# Mutating a minibinder against a bacterial thioesterase-like protein

The target was a bacterial protein containing a fluoroacetyl-CoA-specific thioesterase-like domain. Its site consisted of neighbouring β-strands and a loop near the N-terminus, with exposed hydrophobic side chains lying beside a histidine, a tyrosine and acidic residues.

Target sequence: MIPGLMGKSEMIVKEEDLVSRLGNISVDVLSTPRLIQLIEEAAFNAIRDIIPPDQLSLGTQVKIKHLSATPLGMKVTGHAILMEVHKNRLLFLVDAYDEKEKVAEGEHERVFVSKEHFHRKVEEKKAG

Starting minibinder, 74 residues: GKKLKLVIVKFIFRFDTKEAADKSIDFQYEHAGDFVASRGGSPNYEQTIVLGFDEDKDKWYLDTTLEYYIEVDD

Structure prediction before any mutation:
């Protein structure tokens, strides 16, 4: 993992991605949760081909500003750049653009963990 | 019409070793064009990378500045 690695993600805003799916607002614009998902995809895409096969990459923190509304049917592109690696923790600088302007910026943190260890921890929680 | 807007972006990358910072310098030079193009920037960008060492955190860093133009409506 080398700081400077970059990833990208794209989506077209669909009805399932709208703020109205949160149940409180009747507007046809991209929801913040879906935008966060797009950004996390960009960060994962920066590293997905170099994740060791016995490990998982998991998101642990998202800190973004959602700067502009994007209407139904518009394309949105997410970007991530790896800023720092500390042990098994990765810090990304992230942003997103729709067809007109920047719509998000911030930071995202991910970790690598053992697949076997993680699965075991999840099963222990279910049992207990 | 259209006009050009200058965009200036600064990044601080941090590294446990100088070897990792050196590899990142090469990677950044190789991929700066892709960064700029993905954000609508012109191919005539300027890039400055400064290597340093943060004694308080015991980390190497790269201070990267990218300057490029985008077209904006007005």
């Amino acid at each position: 993992m080398i700081p400077g690695l970059m990833g990208k993600s794209e989506m077209i805003v669909k009805e399932e991605d709208l703020v109205s799916r949160l149940g409180n607002i009747s507007v046809d614009v991209l929801s913040t949760p879906r935008l966060i998902q797009l950004i996390e995809e960009a960060a994962f895409n920066a590293i997905r081909d170099i994740i060791p096969p016995d490990q998982l990459s998991l998101g642990t923190q998202v800190k973004i500003k959602h700067l502009s509304a994007t209407p139904l049917g518009m394309k949105v592109t997410g970007h991530a750049i790896l800023m720092e690696v500390h042990k098994n923790r990765l810090l990304f600088l992230v942003d997103a653009y729709d067809e007109k302007e920047k719509v998000a910026e911030g930071e995202h943190e991910r970790v690598f963990v053992s697949k076997e260890h993680f699965h075991r921890k999840v099963e222990e929680k279910k049992a207990g | 019409g259209k006009k050009l807007k200058l965009v200036i972006v600064k990044f601080i990358f941090r590294f446990d070793t100088k070897e990792a910072a050196d590899k990142s310098i090469d990677f950044q030079y190789e991929h700066a064009g892709d960064f700029v193009a993905s954000r609508g920037g012109s191919p005539n960008y300027e890039q400055t990378i400064v290597l340093g060492f943060d004694e308080d955190k015991d980390k190497w860093y790269l201070d990267t500045t990218l300057e490029y133009y985008i077209e904006v409506d007005d």

The structures were computed rather than measured, so every effect on binding is a prediction.

At the start, binder Phe11 on the first strand and the loop from Phe13 to Phe15 covered the region around target Pro3 and Met83. The binder's first helix ran from target Ile2 past Met6 to His79, Asp95 and Tyr97. Every mutation below was in the binder, and each design was made from and compared with the parent, meaning the best design up to that point.

## Phe13Pro + Arg39Leu

What this pair did, basically, was reduce predicted binding. In the parent, loop residue Phe13 lay against target Pro3, Gly4, Ile81, Leu82 and Met83. Arg39, on the first helix, rested on target His79 and Tyr97 and formed a salt bridge with Asp95. The mutant could not be placed reliably, and this design alone could not apportion the loss.

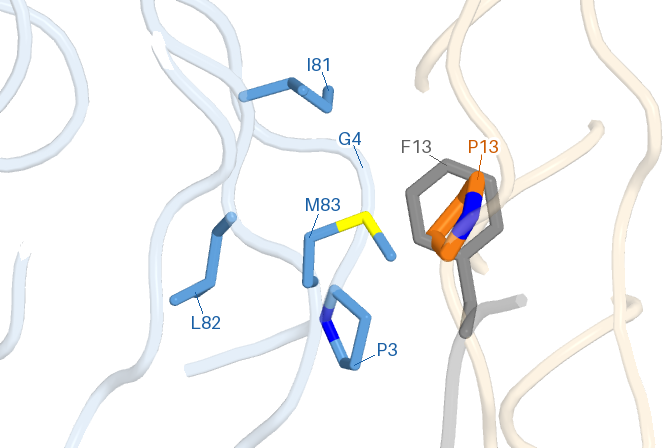
Phe13Pro beside target Pro3, Gly4, Ile81, Leu82 and Met83, with the old side chain gray, the new one orange and target residues blue. Only one of the repeated predictions is pictured each time, with dashes for its possible hydrogen bonds; the text follows the consensus of the predictions, so the two can differ.

## Arg39Leu

Versus the parent, Arg39Leu alone was predicted to be much the weaker binder, and it had no dependable bound arrangement. Leucine lacks the charge to pair with target Asp95 and has less reach toward Tyr97. This mutation could therefore have accounted for the previous loss by itself.

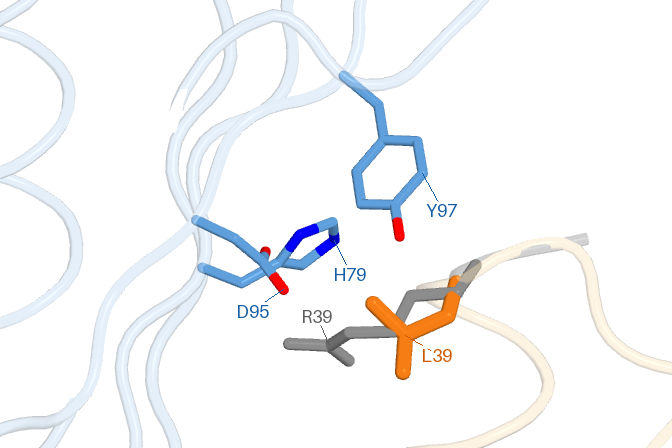
Arg39Leu superimposed on the parent's pose, with target His79, Asp95 and Tyr97.

## Arg14Glu + Phe35Ile

The computed verdict on Arg14Glu + Phe35Ile was strongly destabilizing for binding. Loop residue Arg14 had made a backbone-to-backbone hydrogen bond with target Met83 and leaned on Glu84, while helix residue Phe35 had covered target Met6. The mutant's placement was uncertain. Glutamate may have repelled target Glu84, or β-branched isoleucine may have suited the helix poorly, but the two effects were not separated.

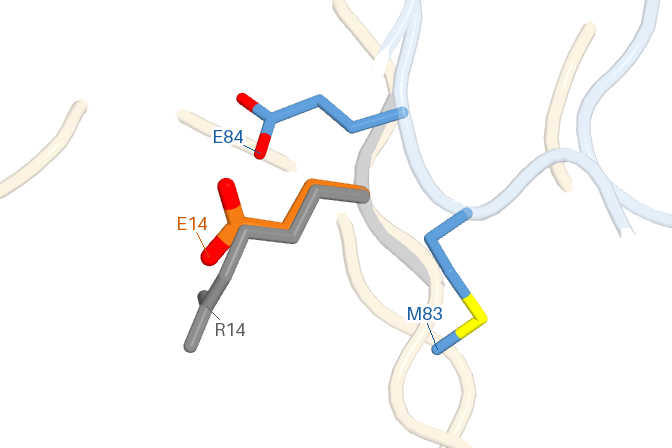
Arg14Glu overlaid on the parent's pose, with target Met83 and Glu84.

## Asp16Leu + Lys59Asn

In terms of predicted binding, Asp16Leu + Lys59Asn was a large step backward. Loop residue Asp16 had only grazed target Val85, whereas Lys59, on the third strand, had formed a salt bridge with target Glu84. No convincing complex emerged. Losing the charge pair and disturbing the loop were both plausible causes.

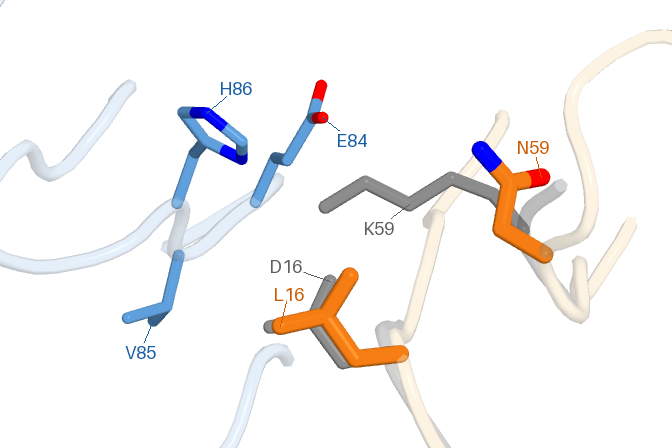
Lys59Asn and Asp16Leu overlaid on the parent's pose, with target Glu84, Val85 and His86.

## Phe27Tyr

Carrying Phe27Tyr, the binder was predicted to bind better than the parent. The ring, on the first helix, still lay over target Gly4 and Leu5, and its new hydroxyl hydrogen-bonded to the backbone of Met6. The gain probably came from adding a polar contact without giving up aromatic packing. This design became the parent.

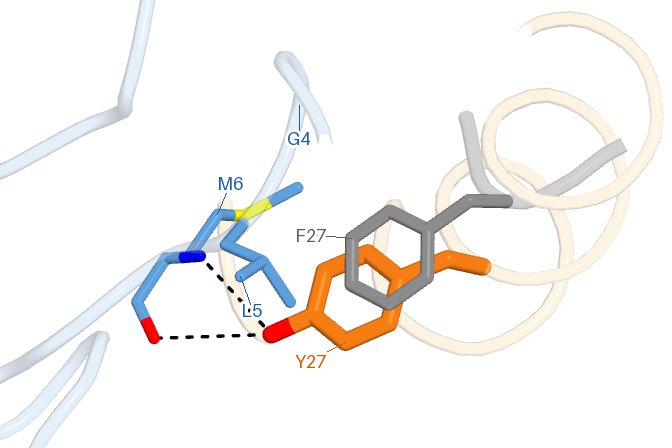
Phe27Tyr with target Gly4, Leu5 and Met6.

## Ala20Asp

What Ala20Asp did was boost predicted binding, and it was carried forward. Alanine and aspartate both merely brushed target Ile2, so the contacts did not explain the gain. Aspartate is often favourable near the beginning of a helix, which may have mattered here.

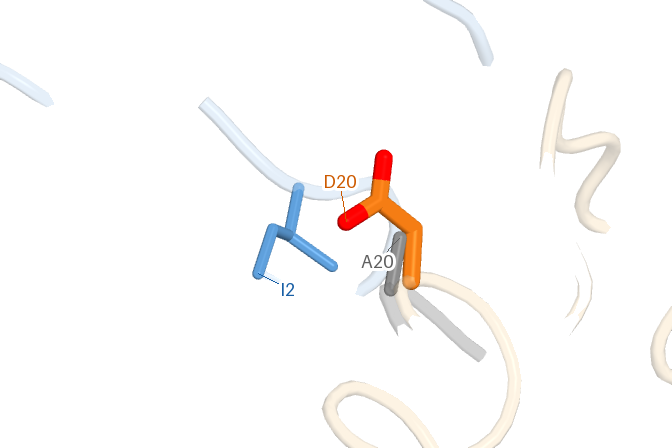
Ala20Asp beside target Ile2.

## Arg39Asp

Against the parent, Arg39Asp was expected to be a far weaker binder. The model gave it no trustworthy position on the target. A short acidic side chain would presumably lose arginine's packing against target His79 and Tyr97 and turn the attraction to Asp95 into repulsion.

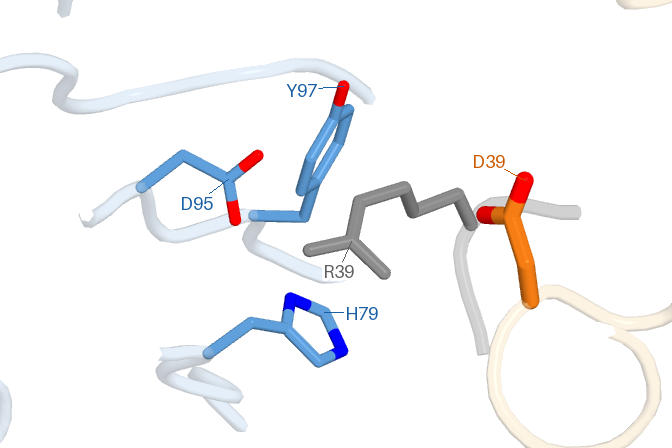
Arg39Asp with target His79, Asp95 and Tyr97.

## Arg39Leu with Asp20 and Tyr27 present

On the updated parent, the computed verdict on Arg39Leu was again strongly destabilizing for binding. This time the complex was interpretable: leucine still touched target His79 but lost Tyr97 and the Asp95 salt bridge. Binder Ser38 also stopped packing against target His79. A salt bridge from binder Lys59 to target Glu84, absent in this parent, reappeared but evidently did not compensate.

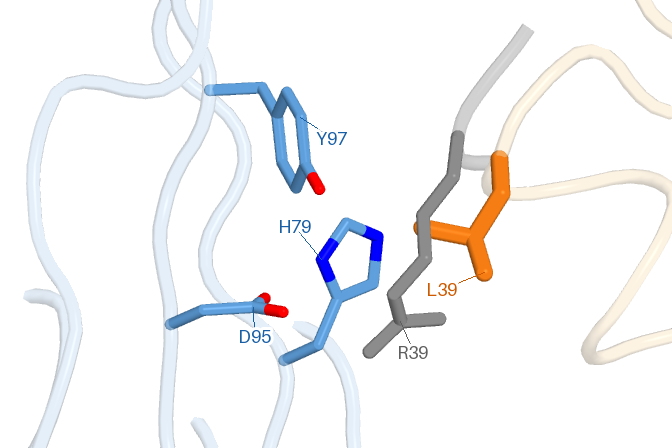
Arg39Leu with target His79, Asp95 and Tyr97.

## Arg39Lys

For modelled binding, Arg39Lys was a step backward, though a smaller one than leucine or aspartate. Lysine kept the salt bridge to target Asp95 and the packing against His79 and Tyr97, and it added a hydrogen bond to His79. Binder His31 and Lys59 also gained contacts with target Met6 and Glu84, respectively.

However, binder Ser38 lost both its hydrogen bond and its packing with target His79. Positive charge seemed to do only part of the job, with arginine's flat guanidinium group perhaps fitting better alongside the serine.

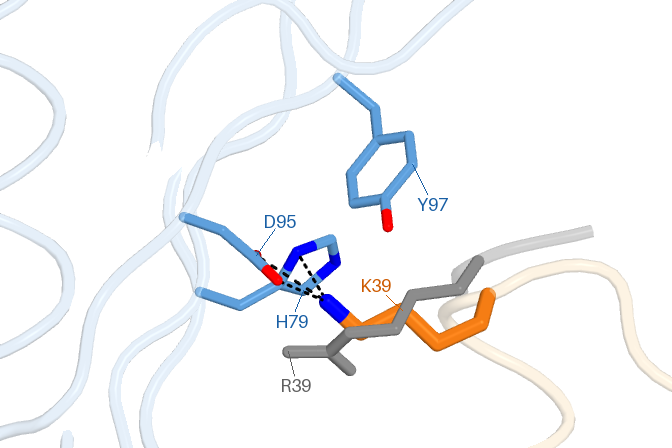
Arg39Lys with target His79, Asp95 and Tyr97.

## Glu30Ala

With Glu30Ala, the binder was predicted to bind much like the parent. Neither side chain at this helix position made a lasting contact with the target, which probably explained the indifference. The parent kept Glu30.

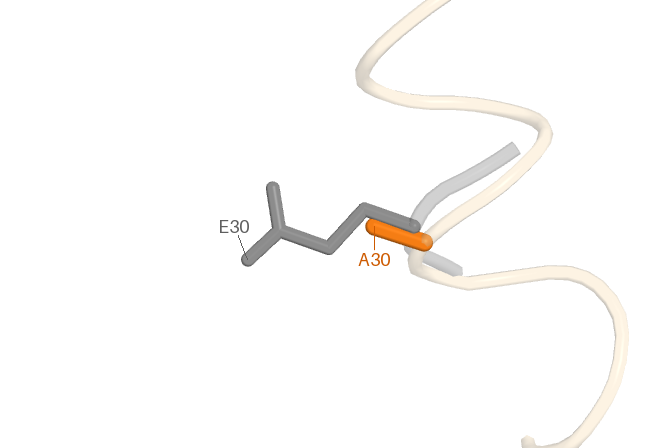
Glu30Ala, with no target residue near enough to be drawn.

## Phe15Trp

Basically, Phe15Trp sharply reduced predicted binding. In the parent's loop, Phe15 had rested against target Pro3, while the mutant had no reliable binding mode. Aromatic rings generally pack well against proline, but the larger indole may not have fitted this spot.

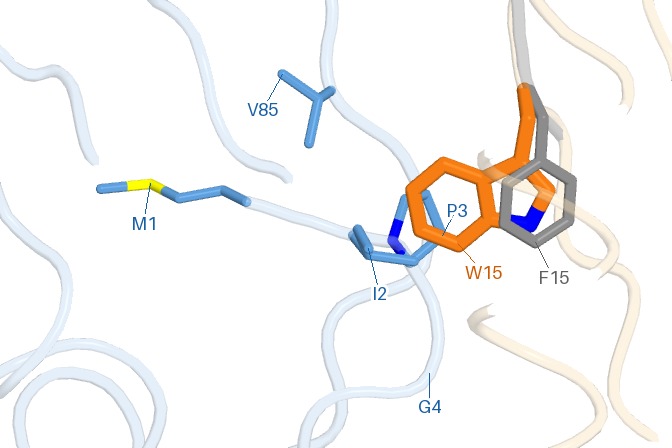
Phe15Trp superimposed on the parent's pose, with target Met1, Ile2, Pro3, Gly4 and Val85.

## Phe13Pro

Versus the parent, Phe13Pro alone was predicted to be the stronger binder, and it was kept. Proline retained target Pro3 and Met83 but gave up Gly4, Ile81 and Leu82. Nearby, binder Phe11 traded target Leu93 for Met6.

Lost contacts hardly explain an improvement, but proline restricts the backbone and may have held the loop in a shape suited to binding. Although the parent had changed in the meantime, the result also pointed to Arg39Leu as the liability in the first design.

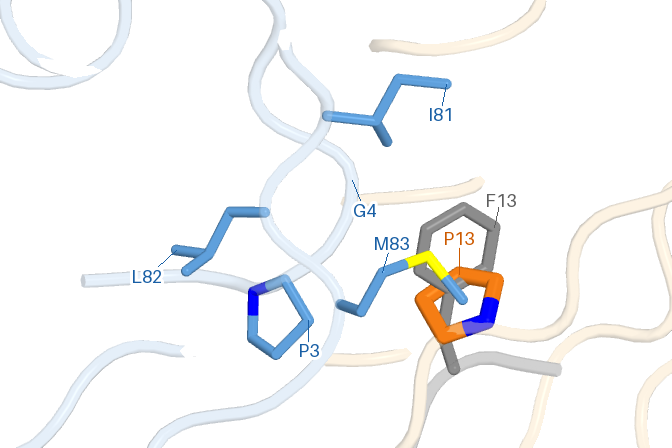
Phe13Pro with target Pro3, Gly4, Ile81, Leu82 and Met83.

## Arg39Phe

Arg39Phe was computed to be severely destabilizing for binding. The ring preserved packing against target His79 and Tyr97 but could not pair with Asp95. Binder Phe35 picked up target His79, while binder Arg14, Asp20 and Ser38 lost their packing against target Glu84, Ile2 and His79, respectively. Covering the target's rings was apparently not enough without the charge.

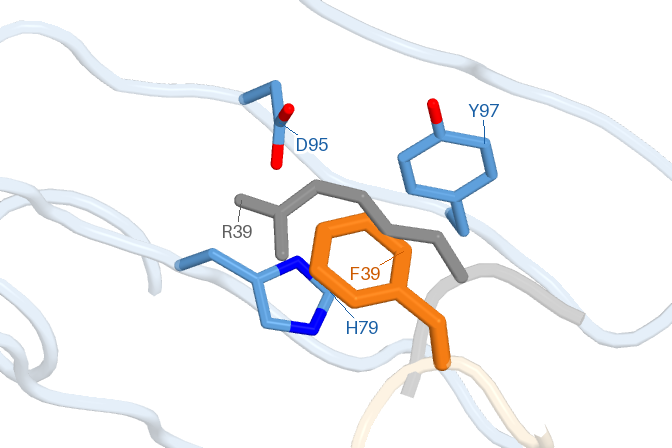
Arg39Phe with target His79, Asp95 and Tyr97.

## Val9Phe + Phe35Leu

In terms of predicted binding, Val9Phe + Phe35Leu was an improvement, and both mutations passed into the parent. On the first strand, Val9 had made no persistent target contact, whereas Phe9 reached target Ile81. On the helix, Phe35 had by now been touching target Met6 and Ile81, and Leu35 kept only Met6. Coverage of target Ile81 thus shifted from helix to strand, possibly giving a better hydrophobic fit, but neither mutation was tested alone.

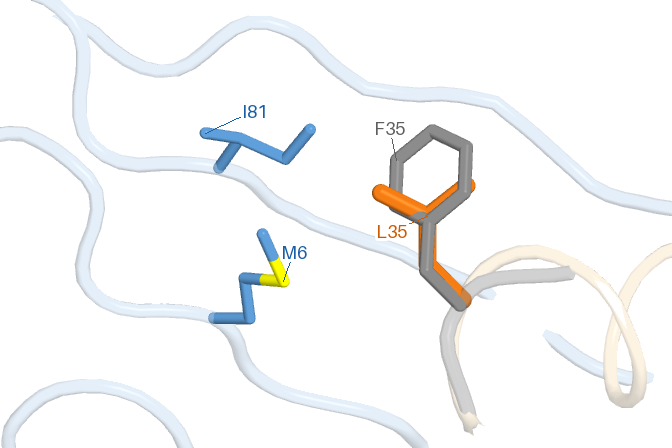
Phe35Leu with target Met6 and Ile81.

## Leu35Gln

Carrying Leu35Gln, the binder was expected to bind about as well as the parent. Glutamine lay against target Met6 as leucine had, presumably through its methylene groups. The position did not appear to demand a purely hydrophobic residue. Leu35 stayed.

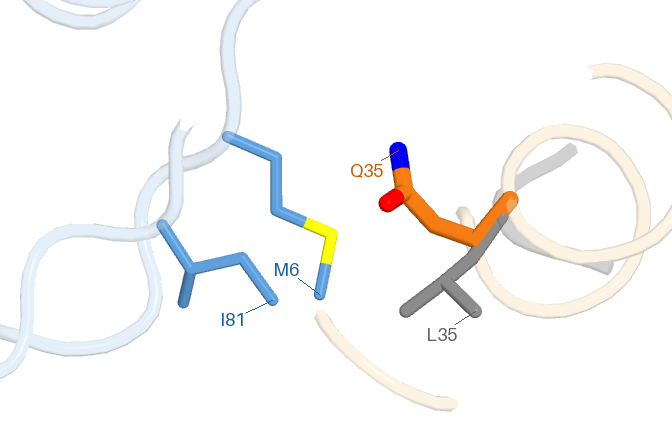
Leu35Gln with target Met6 and Ile81.

## Arg39Asn

What Arg39Asn did was cut predicted binding drastically. Asparagine hydrogen-bonded to target His79 but lost arginine's packing against His79 and Tyr97 and its salt bridge to Asp95. Binder Leu35 gained packing against target His79 as binder Ser38 lost it. A short, neutral amide seemed unable to replace a long, charged side chain.

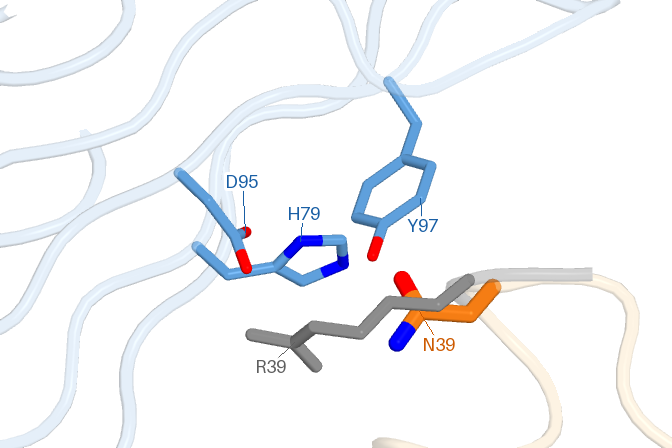
Arg39Asn with target His79, Asp95 and Tyr97.

## Phe11Asn + Ser24Ala

Compared with the parent, Phe11Asn + Ser24Ala was modelled as the weaker binder and was not kept. On the first strand, Asn11 still touched target Ile81 and Met83, though a small amide is a poorer match for them than a phenyl ring. On the helix, Ser24 had hydrogen-bonded to the backbone of target Pro3, whereas Ala24 only skimmed Ile2 and Pro3. Either change, or both, could have caused the loss.

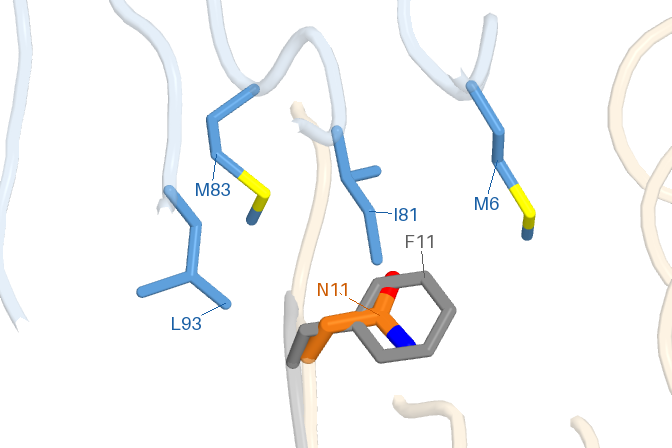
Phe11Asn with target Met6, Ile81, Met83 and Leu93.

## Val9Phe + Phe13Pro + Ala20Asp + Phe27Tyr + Phe35Leu

The best design overall carried these five mutations. It had a confidently modelled interface and was predicted to bind far better than the start.

Final sequence: GKKLKLVIFKFIPRFDTKEDADKSIDYQYEHAGDLVASRGGSPNYEQTIVLGFDEDKDKWYLDTTLEYYIEVDD

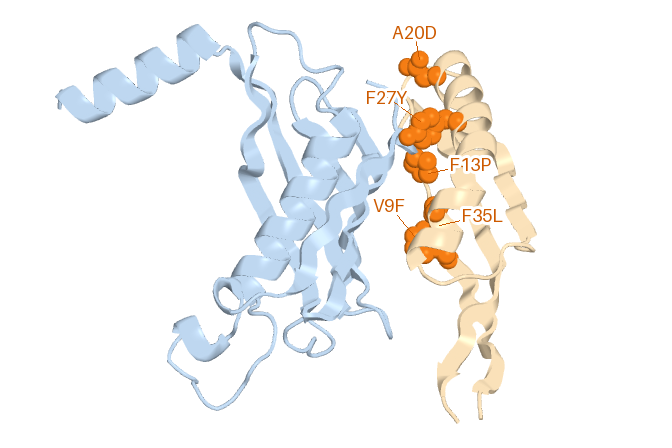
The whole final complex, with the target pale blue, the binder pale orange and the side chains that differ from the start as orange spheres.

## What this target wants from a binder

The predictions most clearly favoured arginine at binder position 39, where it paired with target Asp95 and lay against His79 and Tyr97 while binder Ser38 hydrogen-bonded to that histidine. Lysine was a partial substitute, and leucine, phenylalanine, asparagine and aspartate were all far poorer.

Along the rest of the helix, the models favoured Tyr27, which combined packing with a hydrogen bond to the target's Met6 backbone, and Asp20, for reasons the contacts left open. The best design also kept Ser24 bonded to the backbone of target Pro3. Binder position 35 accepted leucine or glutamine, and position 30 accepted glutamate or alanine.

On the binder's strand, the preferred design covered target Ile81 and Met83 with Phe9 and Phe11, although the evidence for each came from paired mutations. In the loop, the predictions favoured proline over phenylalanine at 13 and phenylalanine over tryptophan at 15. Between them, the backbone of Arg14 remained bonded to target Met83.

The predictions argued against replacing binder Arg39 or enlarging Phe15. More tentatively, they disfavoured placing an acid beside target Glu84, combining Asp16Leu with Lys59Asn, or removing the binder's Phe11 ring and Ser24 hydroxyl together.